Engineer: The target is a DUF433 domain-containing protein.

Target sequence: MTTQEKSETQPLSWEDCPGVARNPRRVGGAWTFGNTRLPLYIVFQNLASGATIEEVAQWFEGITEQQVKEVLAHLARMLEQDRVKEEPPE

Starting minibinder: SNEEEEGLSVEELVKKVLALIEEVYRKYAKKARDGDDEEVRRALKIIQPARSQVTIALMDGDNAEGLRKAIRLLRELLQ

In silico complex, binder last:
């Protein structure tokens, strides 16, 4: 990586995700949904345990299904940007 | 339910949630061994977010309402 590449291919971060925020003095500085104290990682843990997006939005006050979907879409964009570039087929 | 939780500190609420989680585990351990996956899955859908409320409280020092919700739901599993 040359000294210029970071300015030309700035990776997406959670700062770029609408509807999330971080406060260094709350929940260990974790990224949270909007103006809530609910960390994104808590929602991901519950989804991984088998909760649906609807159940998560019902369990935790202050978030909606749409907000969870938007965060997941942003995560997908971050991961897509982070993939290894393909080499041309020989 | 026990309305005395409305006067408990966050720290006292955390201890109560953890104690209730342990009671639920003991109640459902037999069902898990017997292969009753539906009841175990129902309990886990309450235990996991209850643990999440404790995590939030330990990191932020607040979350009394989330902890009270966890207590109510855990008690329903023990009824």
């Amino acid at each position: 990586m040359t000294t210029q590449e970071k300015s030309e291919t700035q990776p997406l971060s959670w700062e770029d995700c609408p509807g999330v925020a971080r406060n260094p003095r709350r929940v260990g500085g974790a990224w949270t949904f909007g103006n809530t104290r609910l960390p994104l990682y808590i929602v991901f843990q519950n989804l991984a345990s088998g909760a649906t997006i609807e159940e998560v939005a019902q369990w935790f006050e202050g978030i909606t299904e749409q907000q969870v979907k938007e965060v997941l879409a942003h995560l997908a964009r971050m991961l897509e940007q982070d993939r290894v570039k393909e080499e041309p087929p020989e | 339910s026990n309305e005395e939780e409305e006067g408990l500190s966050v720290e006292e609420l955390v201890k109560k949630v953890l104690a209730l989680i342990e009671e639920v585990y003991r109640k459902y351990a037999k069902k898990a061994r017997d292969g009753d996956d539906e009841e175990v899955r129902r309990a886990l859908k309450i235990i996991q977010p209850a643990r999440s409320q404790v995590t939030i409280a330990l990191m932020d020092g607040d979350n009394a309402e989330g902890l009270r919700k966890a207590i109510r739901l855990l008690r329903e599993l023990l009824q």

Analyst: Each variant's structure and change in binding are computed predictions, not measurements.

Engineer: The first round is S52E/D60Q, in binder helix 3. S52 lies against target I42 and F60 and hydrogen-bonds to N46. D60 contacts target R26 and V27 and forms a salt bridge with R37. Is the predicted effect on binding a gain, a loss or neutral?

Analyst: A loss, so the starting design remains our template. The variant cannot be placed reliably on the target. Glutamate may be too long and charged for the serine's partly hydrophobic site, and glutamine gives up a charge pair, but either change could be responsible.

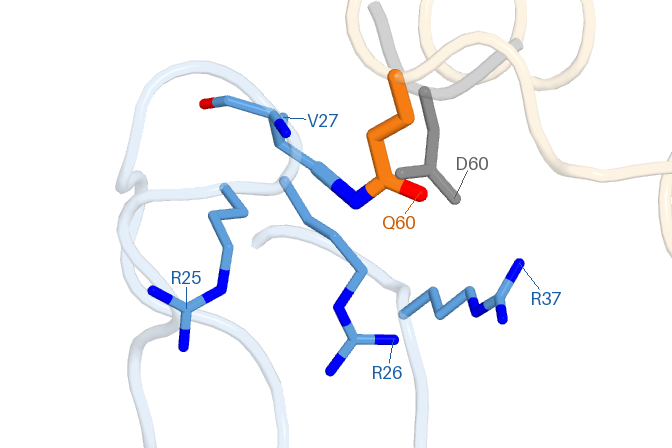
D60Q beside target R26, V27 and R37, with the old side chain gray, the new one orange and target residues blue. Only one of the repeated predictions is pictured each time, with dashes for its possible hydrogen bonds; only those that persist from model to model count as bonds in the text.

Engineer: In G7E/Q53Y, G7 in helix 1 has no consistent target contact, while Q53 in helix 3 rests against target F60. What is the expected affinity change?

Analyst: None to speak of, and the template stays. Y53 contacts target W59 and F60 and hydrogen-bonds to the W59 backbone, binder Q48 reaches target S49, and E7 finds no partner. This aromatic patch seems to accept a ring, though the added contacts bring no evident benefit.

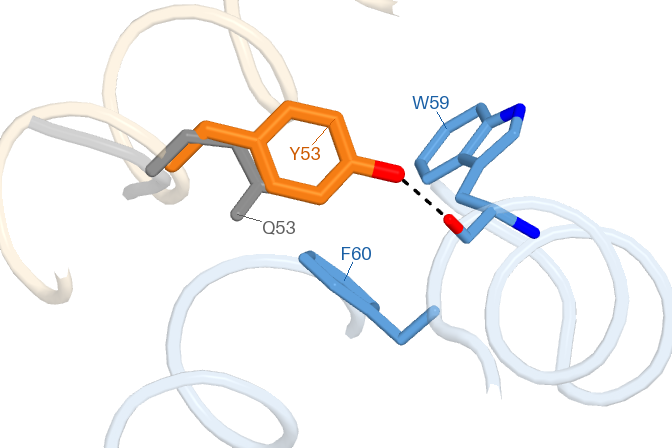
Q53Y with target W59 and F60.

Engineer: T55M/M59F alters helix 3, where T55 grazes target Y41 and I42, and M59 leans on target V27. Does it compromise predicted binding relative to the template?

Analyst: Yes, it does, and the pair is dropped. No dependable bound arrangement emerges. Both replacements add bulk, so crowding is plausible, but their effects cannot be separated.

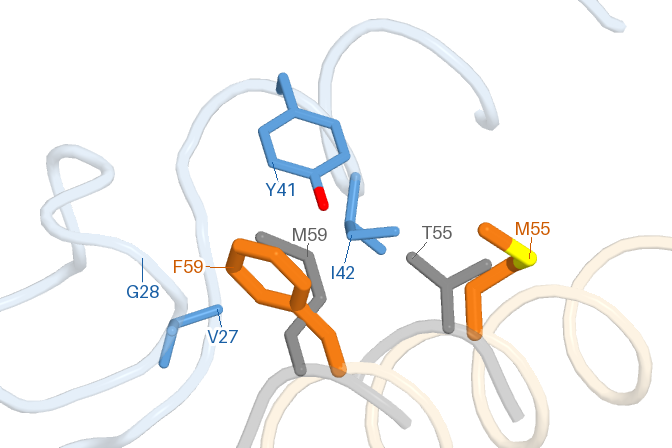
T55M/M59F near target V27, Y41 and I42.

Engineer: Also in helix 3, I46 brushes target W59 and I56 sits against target P39. Is I46R/I56S neutral as far as modelled binding goes?

Analyst: No, it's detrimental, and we keep both isoleucines. The binder's placement becomes uncertain. Trading two hydrophobic side chains for a charged one and a small polar one probably leaves less surface suited to those nonpolar target residues.

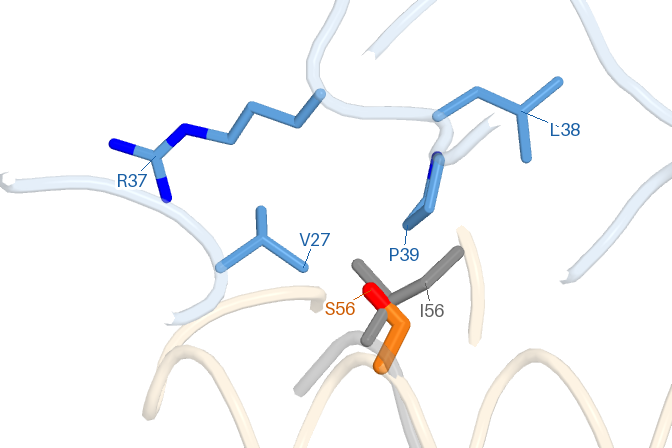
I56S among target V27, R37, L38 and P39.

Engineer: D62S changes a binder loop residue that lies against target R37 and forms a salt bridge with it. How would you label the binding prediction?

Analyst: Neutral, so the template keeps D62. Serine only skims R37, which suggests that this salt bridge contributes little here, as is common for charge pairs exposed to water.

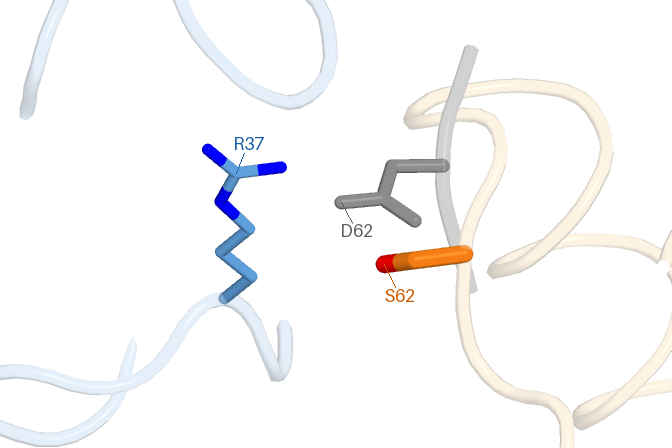
D62S next to target R37.

Engineer: D60Y replaces the aspartate that touches target R26 and V27 and pairs with R37. What should we expect for affinity?

Analyst: A predicted increase, and D60Y enters the template. Tyrosine lies against target V27 and R37 and hydrogen-bonds to the R37 backbone. Binder I56 shifts from target P39 to I42, while S52 loses its I42 contact. A ring that covers nonpolar atoms and also offers a hydrogen bond may suit this loop better than a charge does.

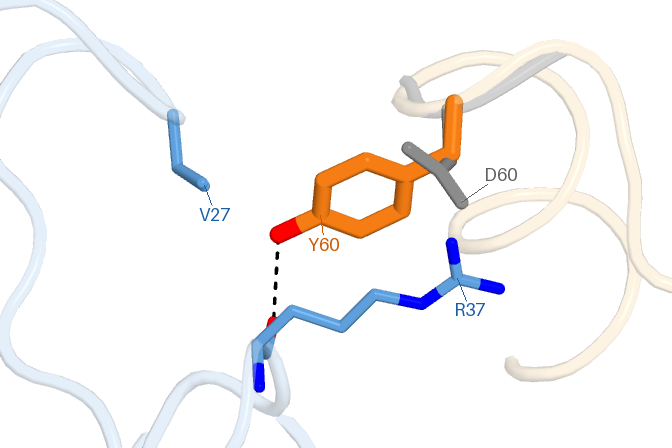
D60Y with target V27 and R37, the old binder superimposed on the new pose.

Engineer: Binder I56 now nestles among target L38, I42 and F60. Is I56F predicted to compromise binding?

Analyst: Yes, severely, so isoleucine stays. The model finds no convincing way to seat the variant. Phenylalanine is hydrophobic too, which points to shape: the rigid ring is probably too large for this space.

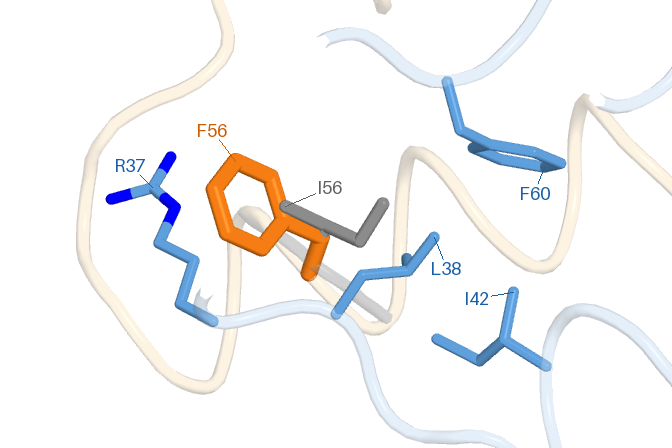
I56F laid onto the earlier design's pose, near target R37, L38, I42 and F60.

Engineer: Consider S52F/Y60W. S52 hydrogen-bonds to target N46 and touches F60, while Y60 meets target V27 and R37, with its hydrogen bond to the R37 backbone. Is the pair neutral for predicted binding?

Analyst: No, it's highly detrimental and is discarded. The complex is too uncertain to read contacts from. Each change removes a hydroxyl and adds bulk, so either could disrupt a close fit.

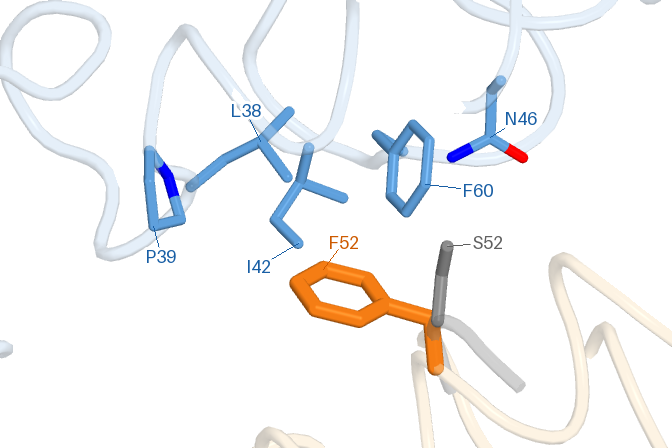
S52F amid target L38, P39, I42, N46 and F60.

Engineer: Y60E/L73G replaces that same tyrosine on target V27 and R37, along with a helix 4 leucine resting on target W59. Gain, loss or neutral for computed binding?

Analyst: A large loss, leaving the template unchanged. There is no trustworthy docking arrangement. Glutamate could in principle pair with R37 but lacks the ring, while glycine removes a hydrophobic contact and may loosen helix 4. Either or both could matter.

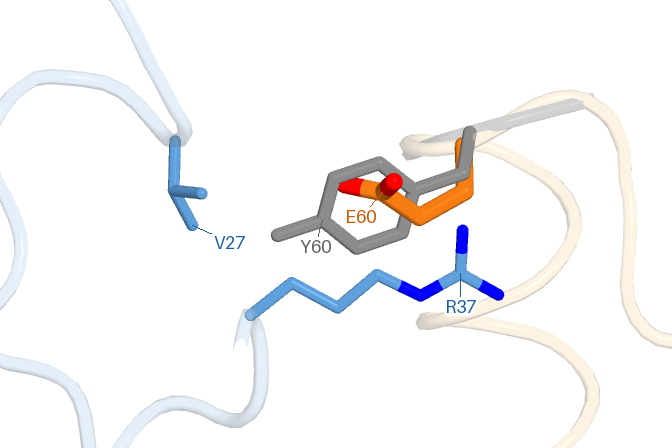
Y60E laid onto the earlier design's pose, beside target V27 and R37.

Engineer: Binder Q53 currently contacts target W59 and F60 and hydrogen-bonds to the W59 backbone. What is the expected affinity change for Q53G?

Analyst: A steep decrease, so we retain glutamine. The binder no longer settles into a clear position. Glycine has no side chain to make those contacts, and its flexibility may also destabilize helix 3.

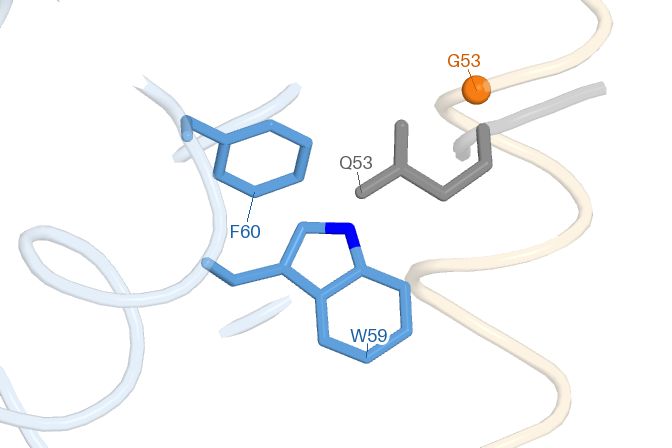
Q53G beside target W59 and F60.

Engineer: Q48, in binder helix 3, lies against target S49. Does Q48K compromise modelled binding?

Analyst: Yes, badly, and it is not kept. The variant's position is unresolved. A longer, positively charged side chain may be poorly accommodated against this target helix, though the old contact alone doesn't explain so large an effect.

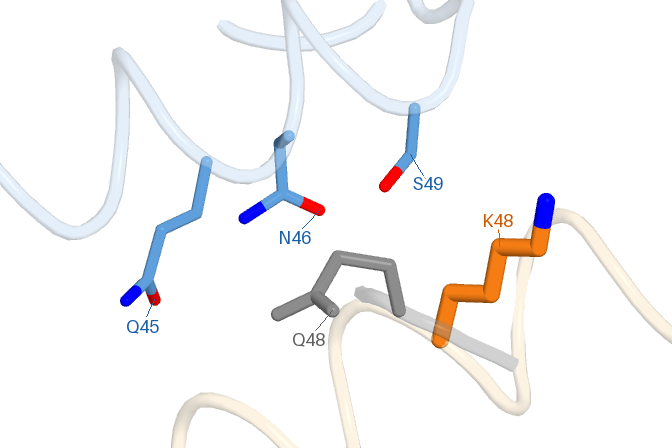
Q48K facing target Q45, N46 and S49.

Engineer: Q53T puts a short polar residue in place of the glutamine that touches target W59 and F60 and bonds to the W59 backbone. Is that predicted to be neutral for binding?

Analyst: No, it's detrimental, and the template stands. Threonine still touches W59 but loses F60 and the hydrogen bond, and binder I56 loses target I42. Its branched side chain probably lacks the reach, although it fares better than glycine.

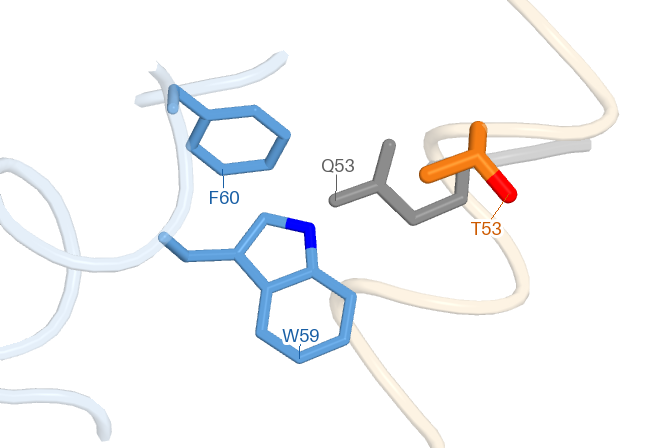
Q53T alongside target W59 and F60.

Engineer: L44Y/R51K changes two helix 3 residues, neither in regular contact with the target. Which label does predicted binding get?

Analyst: Gain, and both changes join the template. Neither Y44 nor K51 makes a consistent target contact, so the contacts don't explain the result. An indirect effect on the helix is possible, and neither change can take the credit alone.

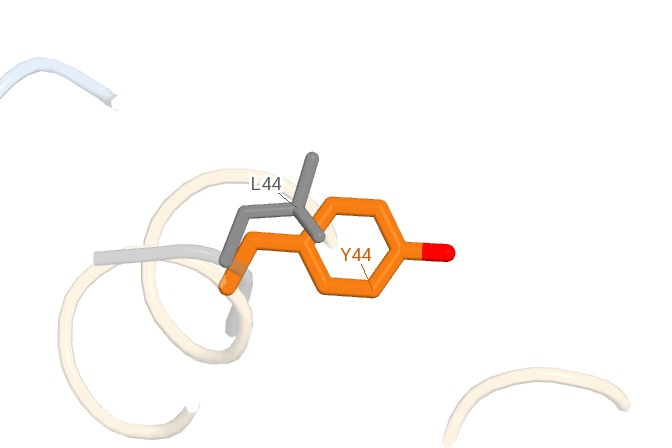
L44Y, with no target residue close enough to draw.

Engineer: I56Y replaces the isoleucine lodged against target L38, I42 and F60. How is affinity expected to move?

Analyst: Sharply down, so I56 stays. No reliable complex is predicted. Tyrosine fares much as phenylalanine does, strengthening the inference that this site lacks room for an aromatic ring.

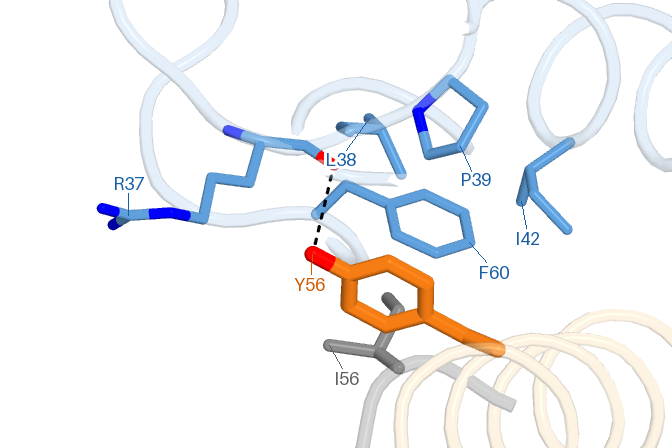
I56Y among target R37, L38, P39, I42 and F60.

Engineer: In P49F/L73F, the helix 3 proline touches target N46 and W59, and the helix 4 leucine now only grazes W59. Does the pair compromise predicted binding?

Analyst: No, it's a large improvement and becomes the template. F49 lies against target W59 and F60, and F73 against W59. Binder K69 gains a hydrogen bond to the W59 backbone, while Q53 loses its own, along with its close contact with F60. The rings probably cover the target's aromatic patch more fully, and removing proline may steady the helix. How the benefit divides between the changes is unknown.

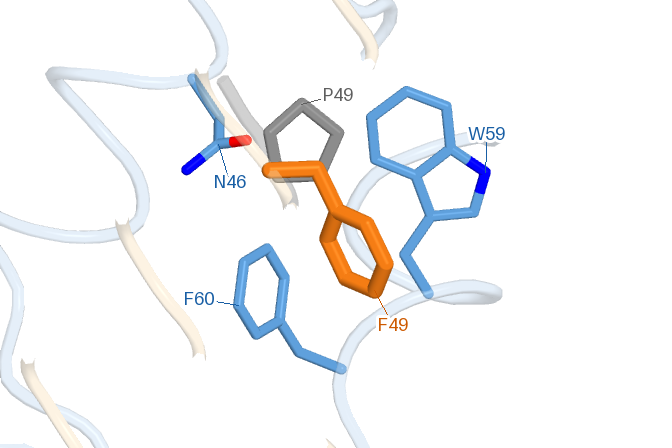
P49F with target N46, W59 and F60.

Engineer: F73H swaps the helix 4 ring on target W59 for a smaller, more polar one. Is it neutral as far as computed binding goes?

Analyst: No, it's detrimental, so F73 is retained. Histidine makes only glancing contact with W59, although binder Q53 regains target F60. This suggests that hydrophobic coverage of the tryptophan matters more than simply having a ring.

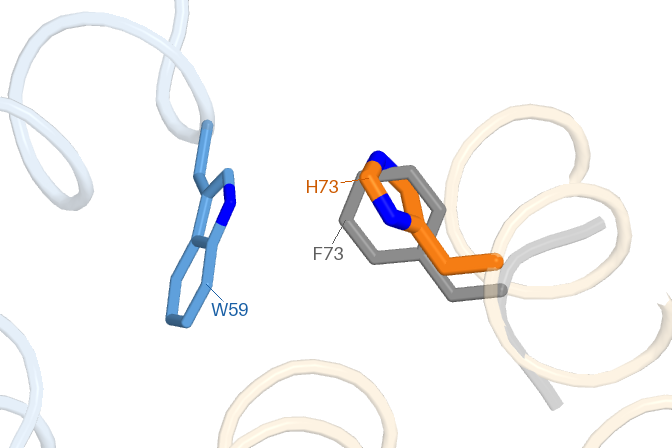
F73H next to target W59.

Engineer: For Q48T/Q53N, Q48 now contacts target Q45, N46 and S49, while Q53 just brushes target W59 and F60. Is the binding prediction a gain, a loss or neutral?

Analyst: Neutral, and the template is unchanged. T48 keeps target N46 and S49, N53 skims target F60, and binder Y44 reaches S49. Position 48 seems to tolerate a small uncharged residue better than lysine. Shortening residue 53 may cost little now that F49 and F73 cover the aromatic patch, though the two changes could also offset each other.

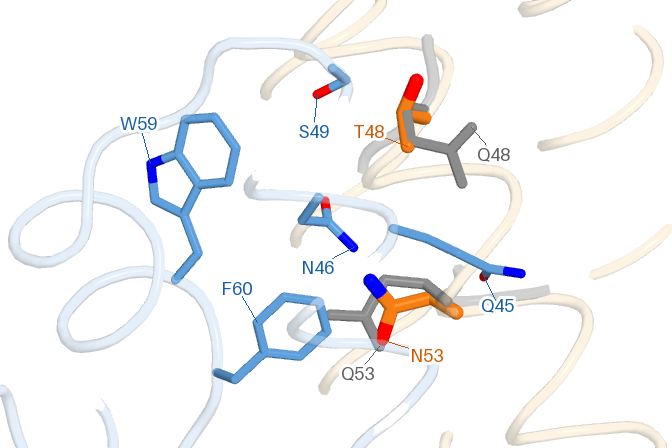
Q48T/Q53N near target Q45, N46, S49, W59 and F60.

Engineer: Which design is best overall?

Analyst: The one carrying L44Y/P49F/R51K/D60Y/L73F. Its predicted binding is far better than the starting design's, and its interface is modelled with confidence.

Final sequence: SNEEEEGLSVEELVKKVLALIEEVYRKYAKKARDGDDEEVRRAYKIIQFAKSQVTIALMYGDNAEGLRKAIRFLRELLQ

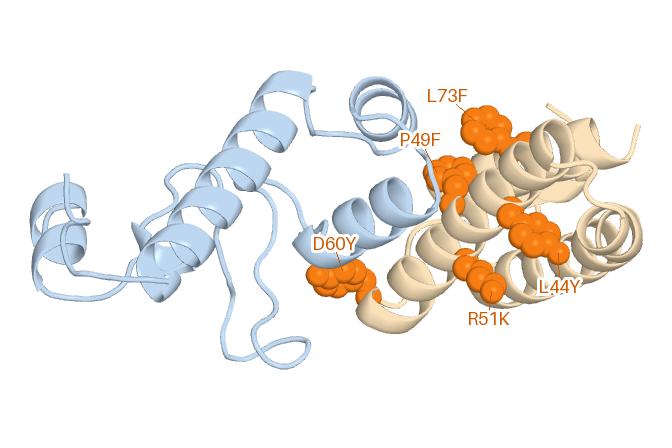
The whole final complex, with the target pale blue, the binder pale orange and side chains that differ from the start as orange spheres.

Engineer: What does this target want from a binder?

Analyst: The predictions favor hydrophobic rings at binder positions 49 and 73, covering the patch formed by target W59 and F60. Around them, binder I46 touches W59, K69 hydrogen-bonds to the backbone of target Q58 and W59, and K45 pairs with target E55, though neither lysine's importance is tested. At the target's R37 loop, they favor tyrosine at binder position 60, offering both a ring and a hydrogen bond, while the salt bridge from D62 looks dispensable.

Between these sites, they favor keeping the existing fit: a small serine at 52 bonding to target N46, threonine at 55 against target I42, isoleucine at 56 against target F60, and flexible methionine at 59 over target V27, P39 and Y41. Uncharged polar residues suit positions 48 and 53.

They argue against aromatic rings at 56, lysine at 48, histidine at 73, and glycine or threonine at 53, at least while that residue bonds to the target backbone. Extra bulk at 52, 55 or 59, arginine at 46, serine at 56, glycine at 73 and replacing Y60 also look risky, although that evidence comes only from paired changes.